Side-chain recognition in a minibinder for ADP-ribose 1''-phosphate phosphatase

The target is ADP-ribose 1''-phosphate phosphatase, modelled with this sequence: MQPIVEETKEIPNPSLLEKISVWRGDLTKLQIDAIVNAANESLLGGGGVDGAIHRGAGPELLKECRGLNGCKPGDAKITKGYNLPAKHVVHTVGPRGEHPSVLESCYSRALELAKQNNLRTIAFPCISTGIFGYPNENAARIALGTTRKWLEKDDNSGKIDRVVFCVFLEVDCEIYDRLVYSYFPPN

The starting minibinder is: EIEDARFELRGNRLRVRLGGRTYRSNLFPFSFPLPPEDDESERSVSFRSGRYRVEAEATLRPDYALARFRLENPDGEGELRQYLVPED

Predicted complex (target, then binder):
């Protein structure tokens, strides 16, 4: 007889759930304190959301990024938003392939930079999915789980009002709807 | 399944009546223009606030309840999904 294994939900905390939103749309159009860039190690631009962010911000973003001297996977660095509606961009480099601790570090480092810069709202793209090869559901579990743990530490929940997860595909909406309830159950 | 819903927004506090229950959430400080506080809402409601058109819809599933706000602005479209907490 095979054992039945069920996934456990986190302990309910409705105030944390109220801080979570999912946005299906263009991250670069959000008027928010910070948007996160899924960057490469050079920080000098690329395709996908990285390209869209640089196009929206204009050329001054690249000038600032050159002075940052790259960024290692799992780390994050902050810049101004320039011509974007967002005030700042947090550039983070996700893992190639499925490396959970590196992806966790992307989310926690970005949230910490937001706190350190008194930014109360932040929006994340889907980091490392697609061409970087992180399976979508597993990446979403890292995104939500890491965010929950970070919000629970220290005084962090008092420093962030809104965490937005930006998705593109309908399948990602369905994944996030289900998993938000697991990581942030209302009761 | 989608059921009839009523939306009430007072300041940044959202209340949704859905499936015989009342739910709550907090929409701000998200920088979207939203309808005036005195608006009534049904399962699907359309508003105009400046350059935005907002359509609101609520969904009840066995595992979750959420509000979806489809927003149109001059630069594009998007859908905000906000997860609801039962009040009772």
């Amino acid at each position: 007889m095979q054992p039945i294994v069920e996934e456990t939900k986190e302990i309910p905390n409705p105030s944390l759930l109220e801080k979570i939103s999912v946005w299906r749309g263009d991250l670069t159009k959000l008027q928010i304190d910070a948007i996160v860039n899924a960057a490469n190690e050079s920080l000098l631009g690329g395709g996908g959301v990285d390209g869209a962010i640089h196009r929206g911000a204009g050329p001054e973003l690249l000038k600032e990024c050159r002075g940052l001297n790259g960024c290692k996977p799992g780390d994050a660095k902050i810049t101004k938003g320039y011509n974007l509606p967002a005030k700042h961009v947090v550039h983070t480099v996700g893992p190639r392939g499925e490396h959970p601790s590196v992806l966790e570090s992307c989310y926690s480092r970005a949230l910490e930079l937001a706190k350190q810069n008194n930014l109360r709202t932040i929006a994340f793209p889907c980091i490392s999915t697609g061409i970087f090869g992180y399976p979508n559901e597993n990446a979403a579990r890292i995104a939500l789980g890491t965010t929950r743990k970070w919000l629970e530490k220290d005084d962090n929940s008092g420093k962030i009002d809104r965490v937005v997860f930006c998705v593109f595909l309908e399948v990602d909406c369905e994944i996030y709807d289900r998993l938000v309830y697991s990581y942030f159950p209302p009761n | 399944e989608i059921e009839d819903a009523r939306f009430e927004l007072r300041g940044n506090r959202l209340r949704v009546r859905l499936g015989g229950r009342t739910y709550r959430s907090n929409l701000f400080p998200f920088s979207f223009p939203l309808p005036p506080e005195d608006d009534e809402s049904e399962r699907s409601v359309s508003f105009r606030s400046g350059r935005y058109r907002v359509e609101a819809e609520a969904t009840l599933r066995p595992d979750y309840a959420l509000a979806r706000f489809r927003l149109e602005n001059p630069d594009g479209e998007g859908e905000l999904r906000q997860y609801l907490v039962p009040e009772d």

All structures and effects on binding described here come from computation, not measurement.

The first variant changes R to K at position 81 of the starting design, the initial template, and ranks lower. In binder strand 7, R81 pairs its backbone with target V22, lays its side chain against target V22 and C173, and forms a salt bridge with target D177. Lysine keeps the pairing and the salt bridge but loses the packing, suggesting that arginine's shape matters as well as its charge.

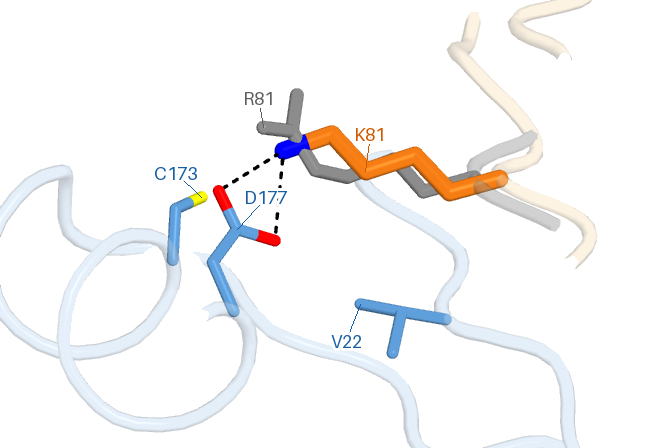
R to K at position 81, with the old side chain in gray, the new one in orange, and target V22, C173 and D177 in blue. Dashes in these pictures mark polar contacts in a single prediction; a bond that most other predictions lack is treated as absent in the text.

Changing R to S at position 81, Q to T at position 82 and Y to P at position 83 makes the modelled interaction far weaker. In the template, Q82 hydrogen-bonds to target I20, S21 and R162, while Y83 nestles among target L17, V22 and V180 and hydrogen-bonds to target D177. The variant cannot be placed reliably, plausibly because so much of the strand's contact surface is removed at once.

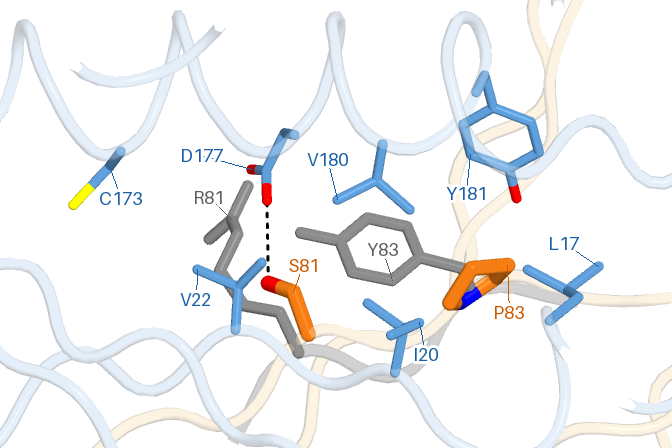
Y to P at position 83 and R to S at position 81, with target L17, V22, C173 and D177.

A single edit, L to F at position 84, is predicted to destabilize the complex severely. This binder loop leucine only grazes target L17 and P186, yet phenylalanine leaves no dependable binding mode. Such light contacts do not explain so large a loss.

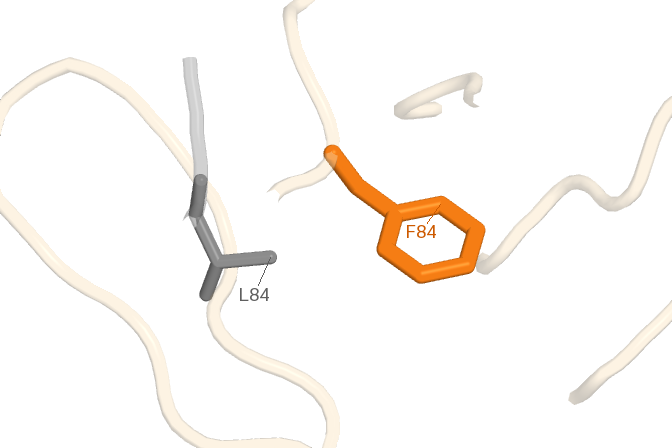
L to F at position 84, with no target residue near enough to be drawn.

The next variant combines L to F at position 71, E to G at position 79 and L to F at position 84, and ranks far lower. The template's L71 rests on target W23, and its E79 pairs backbones with target R24. The variant's placement is uncertain. Since F84 alone is enough for a large loss, the other edits cannot be judged.

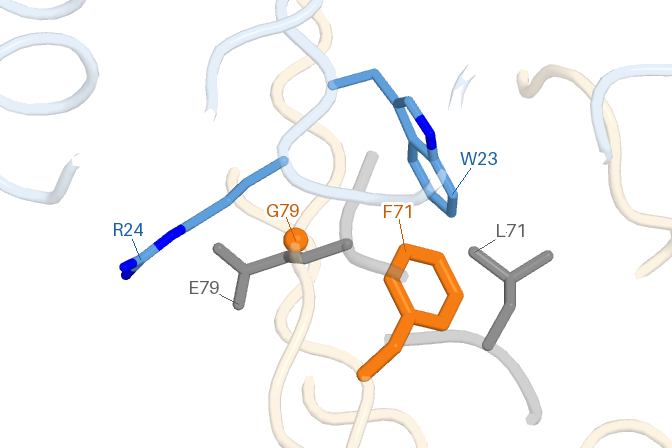
E to G at position 79 and L to F at position 71, with target W23 and R24.

Together, P to N at position 29, L to Y at position 66 and L to P at position 80 are predicted to diminish binding sharply. Binder P29 and L66 originally brush target T121 and D177, respectively, while binder L80 lies against target W23. No trustworthy arrangement emerges for the variant. Proline, which lacks a backbone NH, may distort strand 7, though its effect is not isolated.

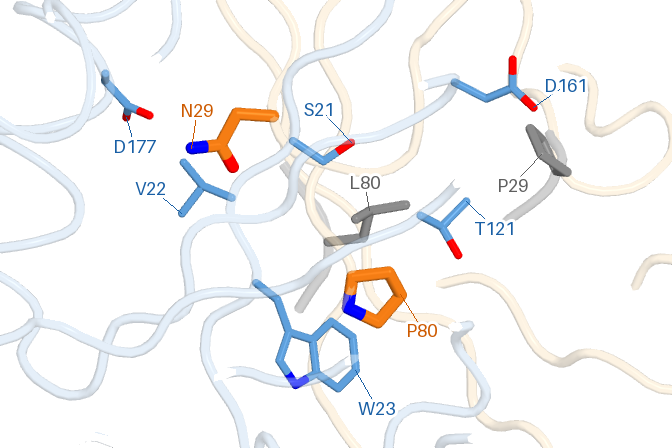
P to N at position 29 and L to P at position 80, overlaid on the template's pose, with target V22, W23, T121 and D161.

With R to F at position 24, L to I at position 80 and L to V at position 84, the modelled interaction gets much weaker. Again the binder finds no well-defined position. Phenylalanine cannot reproduce the salt bridge from binder R24 to target E18, and isoleucine may fit target W23 differently, but the change at position 84 could also be responsible.

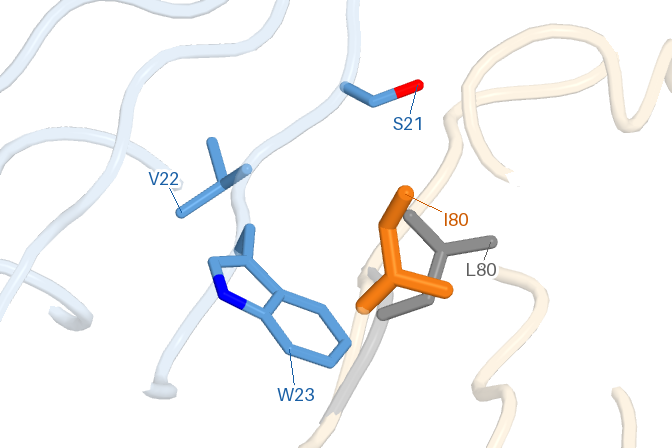
L to I at position 80, with target S21, V22 and W23.

A variant carrying F to L at position 32, Y to L at position 64 and R to S at position 81 ranks lower. Binder position 32 has no lasting target contact either way, and L64 still meets target Y181 as the tyrosine does. Binder S81 keeps the backbone pairing but gives up arginine's packing and salt bridge. That loss is a likely cause, even though binder R68 now bridges to target D177 and binder L84 gains a backbone hydrogen bond to target Y181.

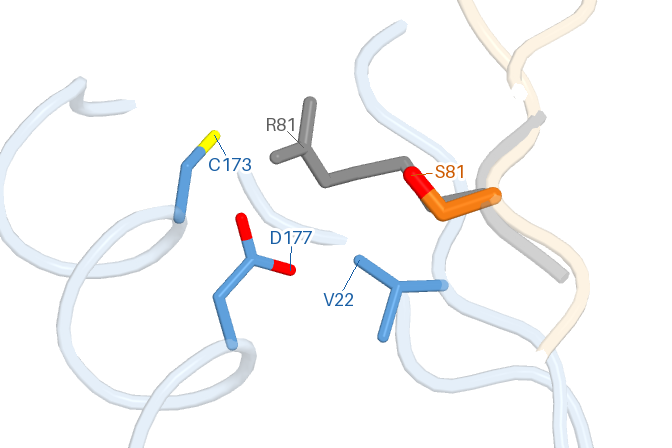
R to S at position 81, with target V22, C173 and D177.

The edits L to K at position 27, D to L at position 63 and A to K at position 65 are predicted to destabilize the complex. All replace residues that hardly reach the target. The lysines gain backbone hydrogen bonds, K27 to target E18 and R162 and K65 to target Y181, while L63 stays peripheral. However, binder N26 and Q82 lose their bonds to target R162, and binder V85 leaves target P14. The new polar contacts apparently do not repay the rearrangement.

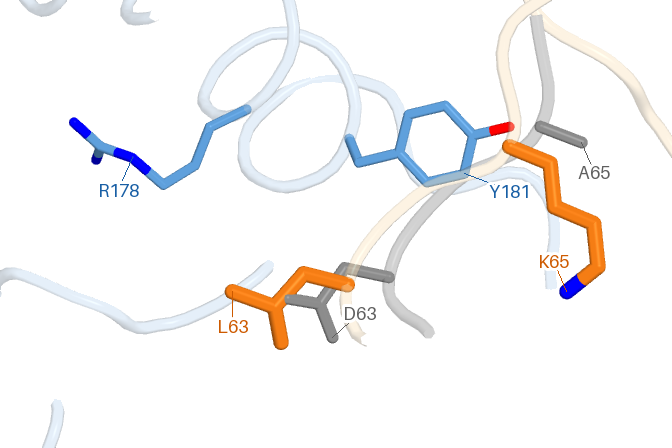
D to L at position 63 and A to K at position 65, with target R178 and Y181.

Changing G to M at position 76 is predicted to boost binding. Glycine makes no persistent target contact, whereas methionine reaches from strand 7 to target W23 and K29. Its flexible, nonpolar side chain probably suits the tryptophan ring and the hydrocarbon stem of the lysine. Binder F28 and P29 also gain contacts with target R162. This variant becomes the template.

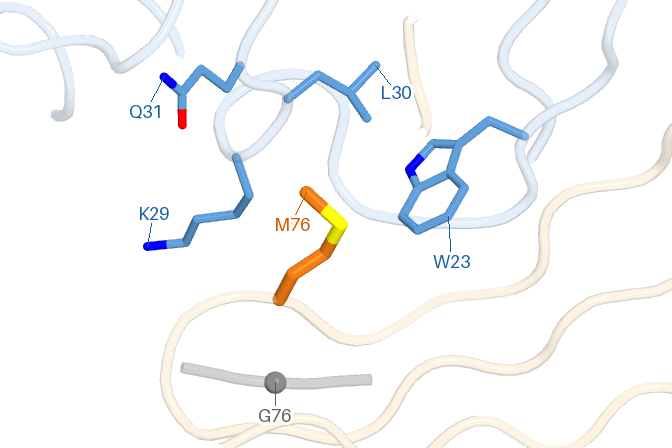
G to M at position 76, with the old binder overlaid on the new pose, beside target W23, K29, L30 and Q31.

On this template, T to S at position 59, A to P at position 65 and Y to P at position 83 make the modelled interaction far weaker. Binder position 59 stays out of the interface, and P65 adds packing against target Y181. Binder P83 retains only target Y181 from the tyrosine's broad footprint and loses the hydrogen bond to target D177. Removing the ring is a plausible cause, although either proline could also disturb its strand.

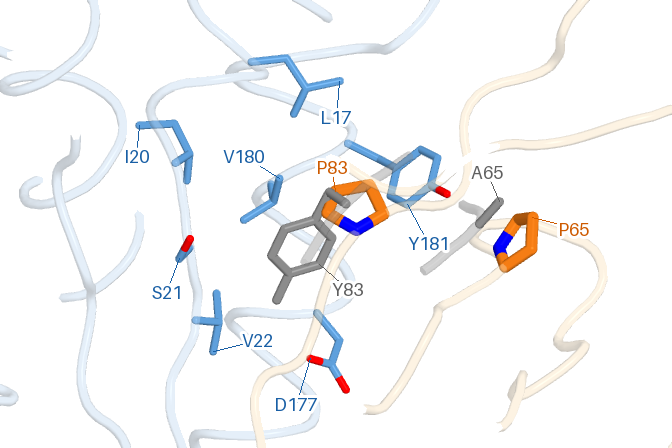
Y to P at position 83 and A to P at position 65, with target L17, V22, D177, V180 and Y181.

A variant with S to A at position 25, D to G at position 63 and Q to F at position 82 ranks higher. Binder positions 25 and 63 remain at the fringe, near target E18 and Y181, respectively. Binder F82 trades glutamine's hydrogen bonds for packing against target R162, while binder R81 gains packing with target D177 and binder Y83 with target I20. Aromatic rings often pair well with arginine, which may explain the gain, but no edit is tested alone. All three pass into the new template.

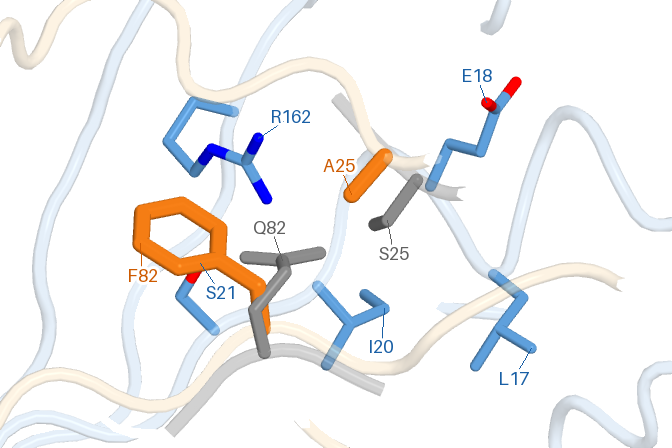
Q to F at position 82 and S to A at position 25, with target E18, I20, S21 and R162.

The edit E to I at position 79 leaves predicted binding about the same, and the template keeps glutamate. Both residues hydrogen-bond to target R24 backbone to backbone, so the negative charge appears dispensable.

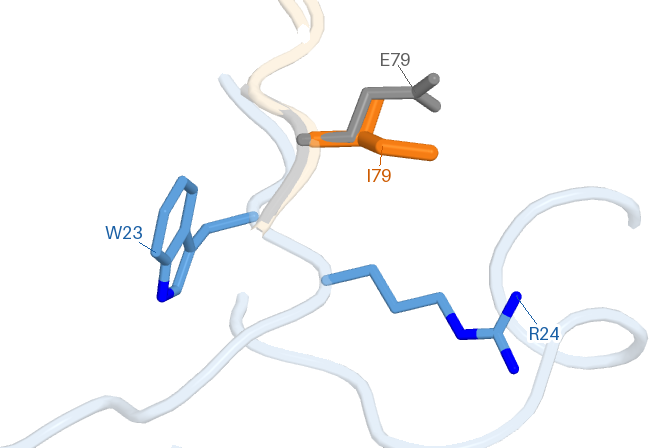
E to I at position 79, with target W23 and R24.

Combining A to G at position 25, L to Y at position 27 and E to D at position 79 is predicted to diminish binding. The first two positions remain marginal contacts. Binder D79 preserves the backbone pairing but brings its negative charge close to target E170, and binder F28 loses its hold on target T121, D161 and R162. Repulsion, a shifted loop or both may be responsible.

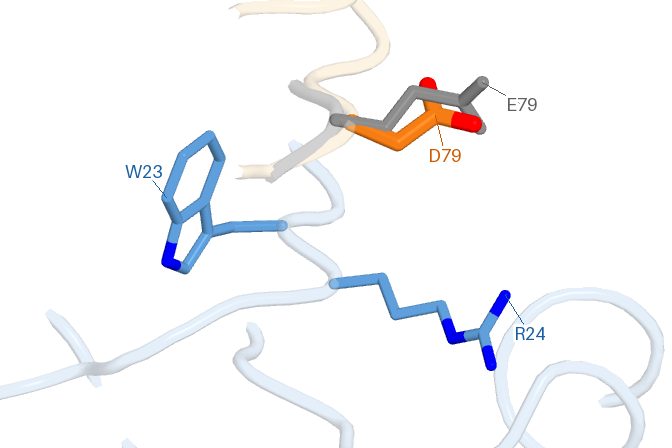
E to D at position 79, with target W23 and R24.

With N to D at position 26, the variant ranks about level with the template and is not carried forward. Aspartate, similar in size to asparagine, maintains the backbone hydrogen bond from binder strand 3 to target R162. Binder R81 and Y83 shed some packing at no evident cost.

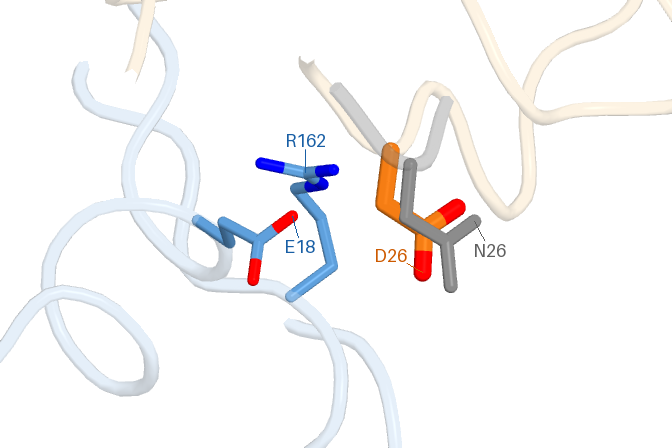
N to D at position 26, with target E18 and R162.

With N to L at position 26, the modelled interaction gets weaker. Leucine keeps the same backbone bond and adds packing against target E18, so the contacts do not account for the result. A small polar residue may simply suit these charged surroundings better.

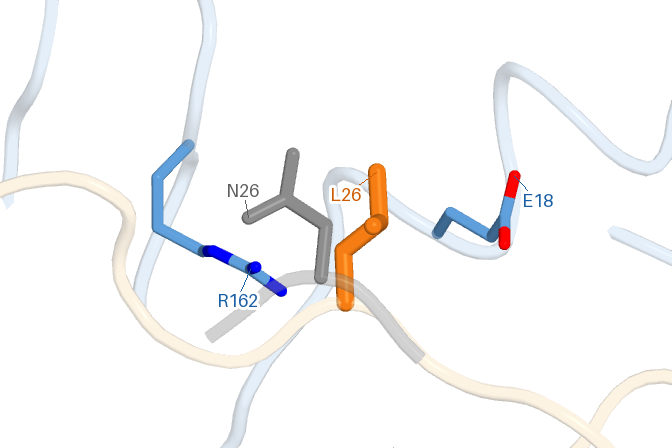
N to L at position 26, with target E18 and R162.

The combination of G to F at position 78, R to S at position 81 and Y to P at position 83 is predicted to destabilize the complex greatly. Where glycine only skims the surface, binder F78 covers target W23, G25, D26 and K29, but binder L71 loses contact with that tryptophan. Binder S81 and P83 forfeit the salt bridge and hydrogen bond to target D177 and the packing against target V22. These losses probably outweigh anything the new ring offers.

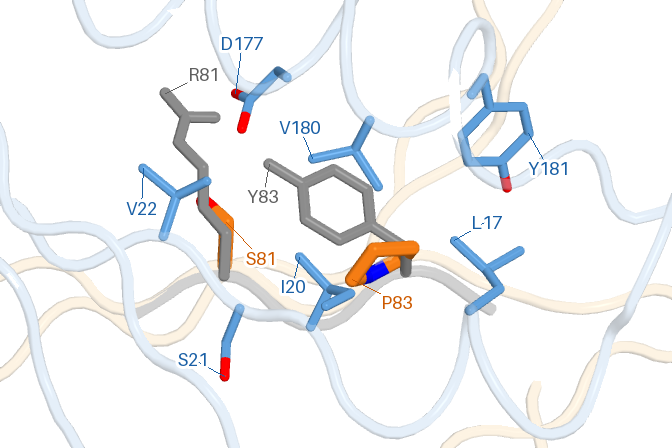
Y to P at position 83 and R to S at position 81, with target L17, I20, V22, D177, V180 and Y181.

The best design overall carries S to A at position 25, D to G at position 63, G to M at position 76 and Q to F at position 82. It ranks far higher than the start, and its interface is predicted with confidence.

Its sequence is: EIEDARFELRGNRLRVRLGGRTYRANLFPFSFPLPPEDDESERSVSFRSGRYRVEAEATLRPGYALARFRLENPDMEGELRFYLVPED

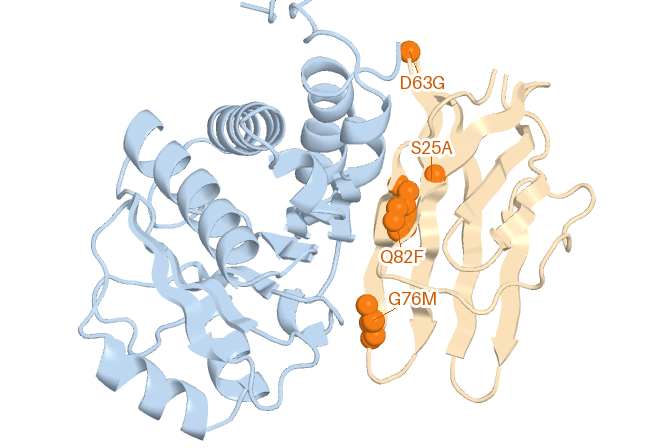
The final complex, with the target in pale blue, the binder in pale orange and side chains that differ from the start as orange spheres.

For this target, the predictions favor a binder strand that pairs its backbone with target V22 and R24 and covers the adjoining surface with substantial side chains. They favor arginine at binder position 81, for packing plus a salt bridge to target D177, and a long nonpolar methionine at 76, joining binder L71 and L80 around target W23. Tyrosine at binder position 83, among target L17, V22 and V180, and phenylalanine at 82, against target R162, also appear favored, though that evidence comes from combined edits. In the best model, the binder loop from F28 to F30 adds further cover around target R162.

Binder positions that bond through the backbone allow some latitude: 79 accepts glutamate or isoleucine, and 26 accepts asparagine or aspartate. The predictions disfavor lysine at 81, leucine at 26 and phenylalanine at 84. Less directly, they argue against serine at 81, proline at 80 or 83, and an aspartate at 79 close to target E170.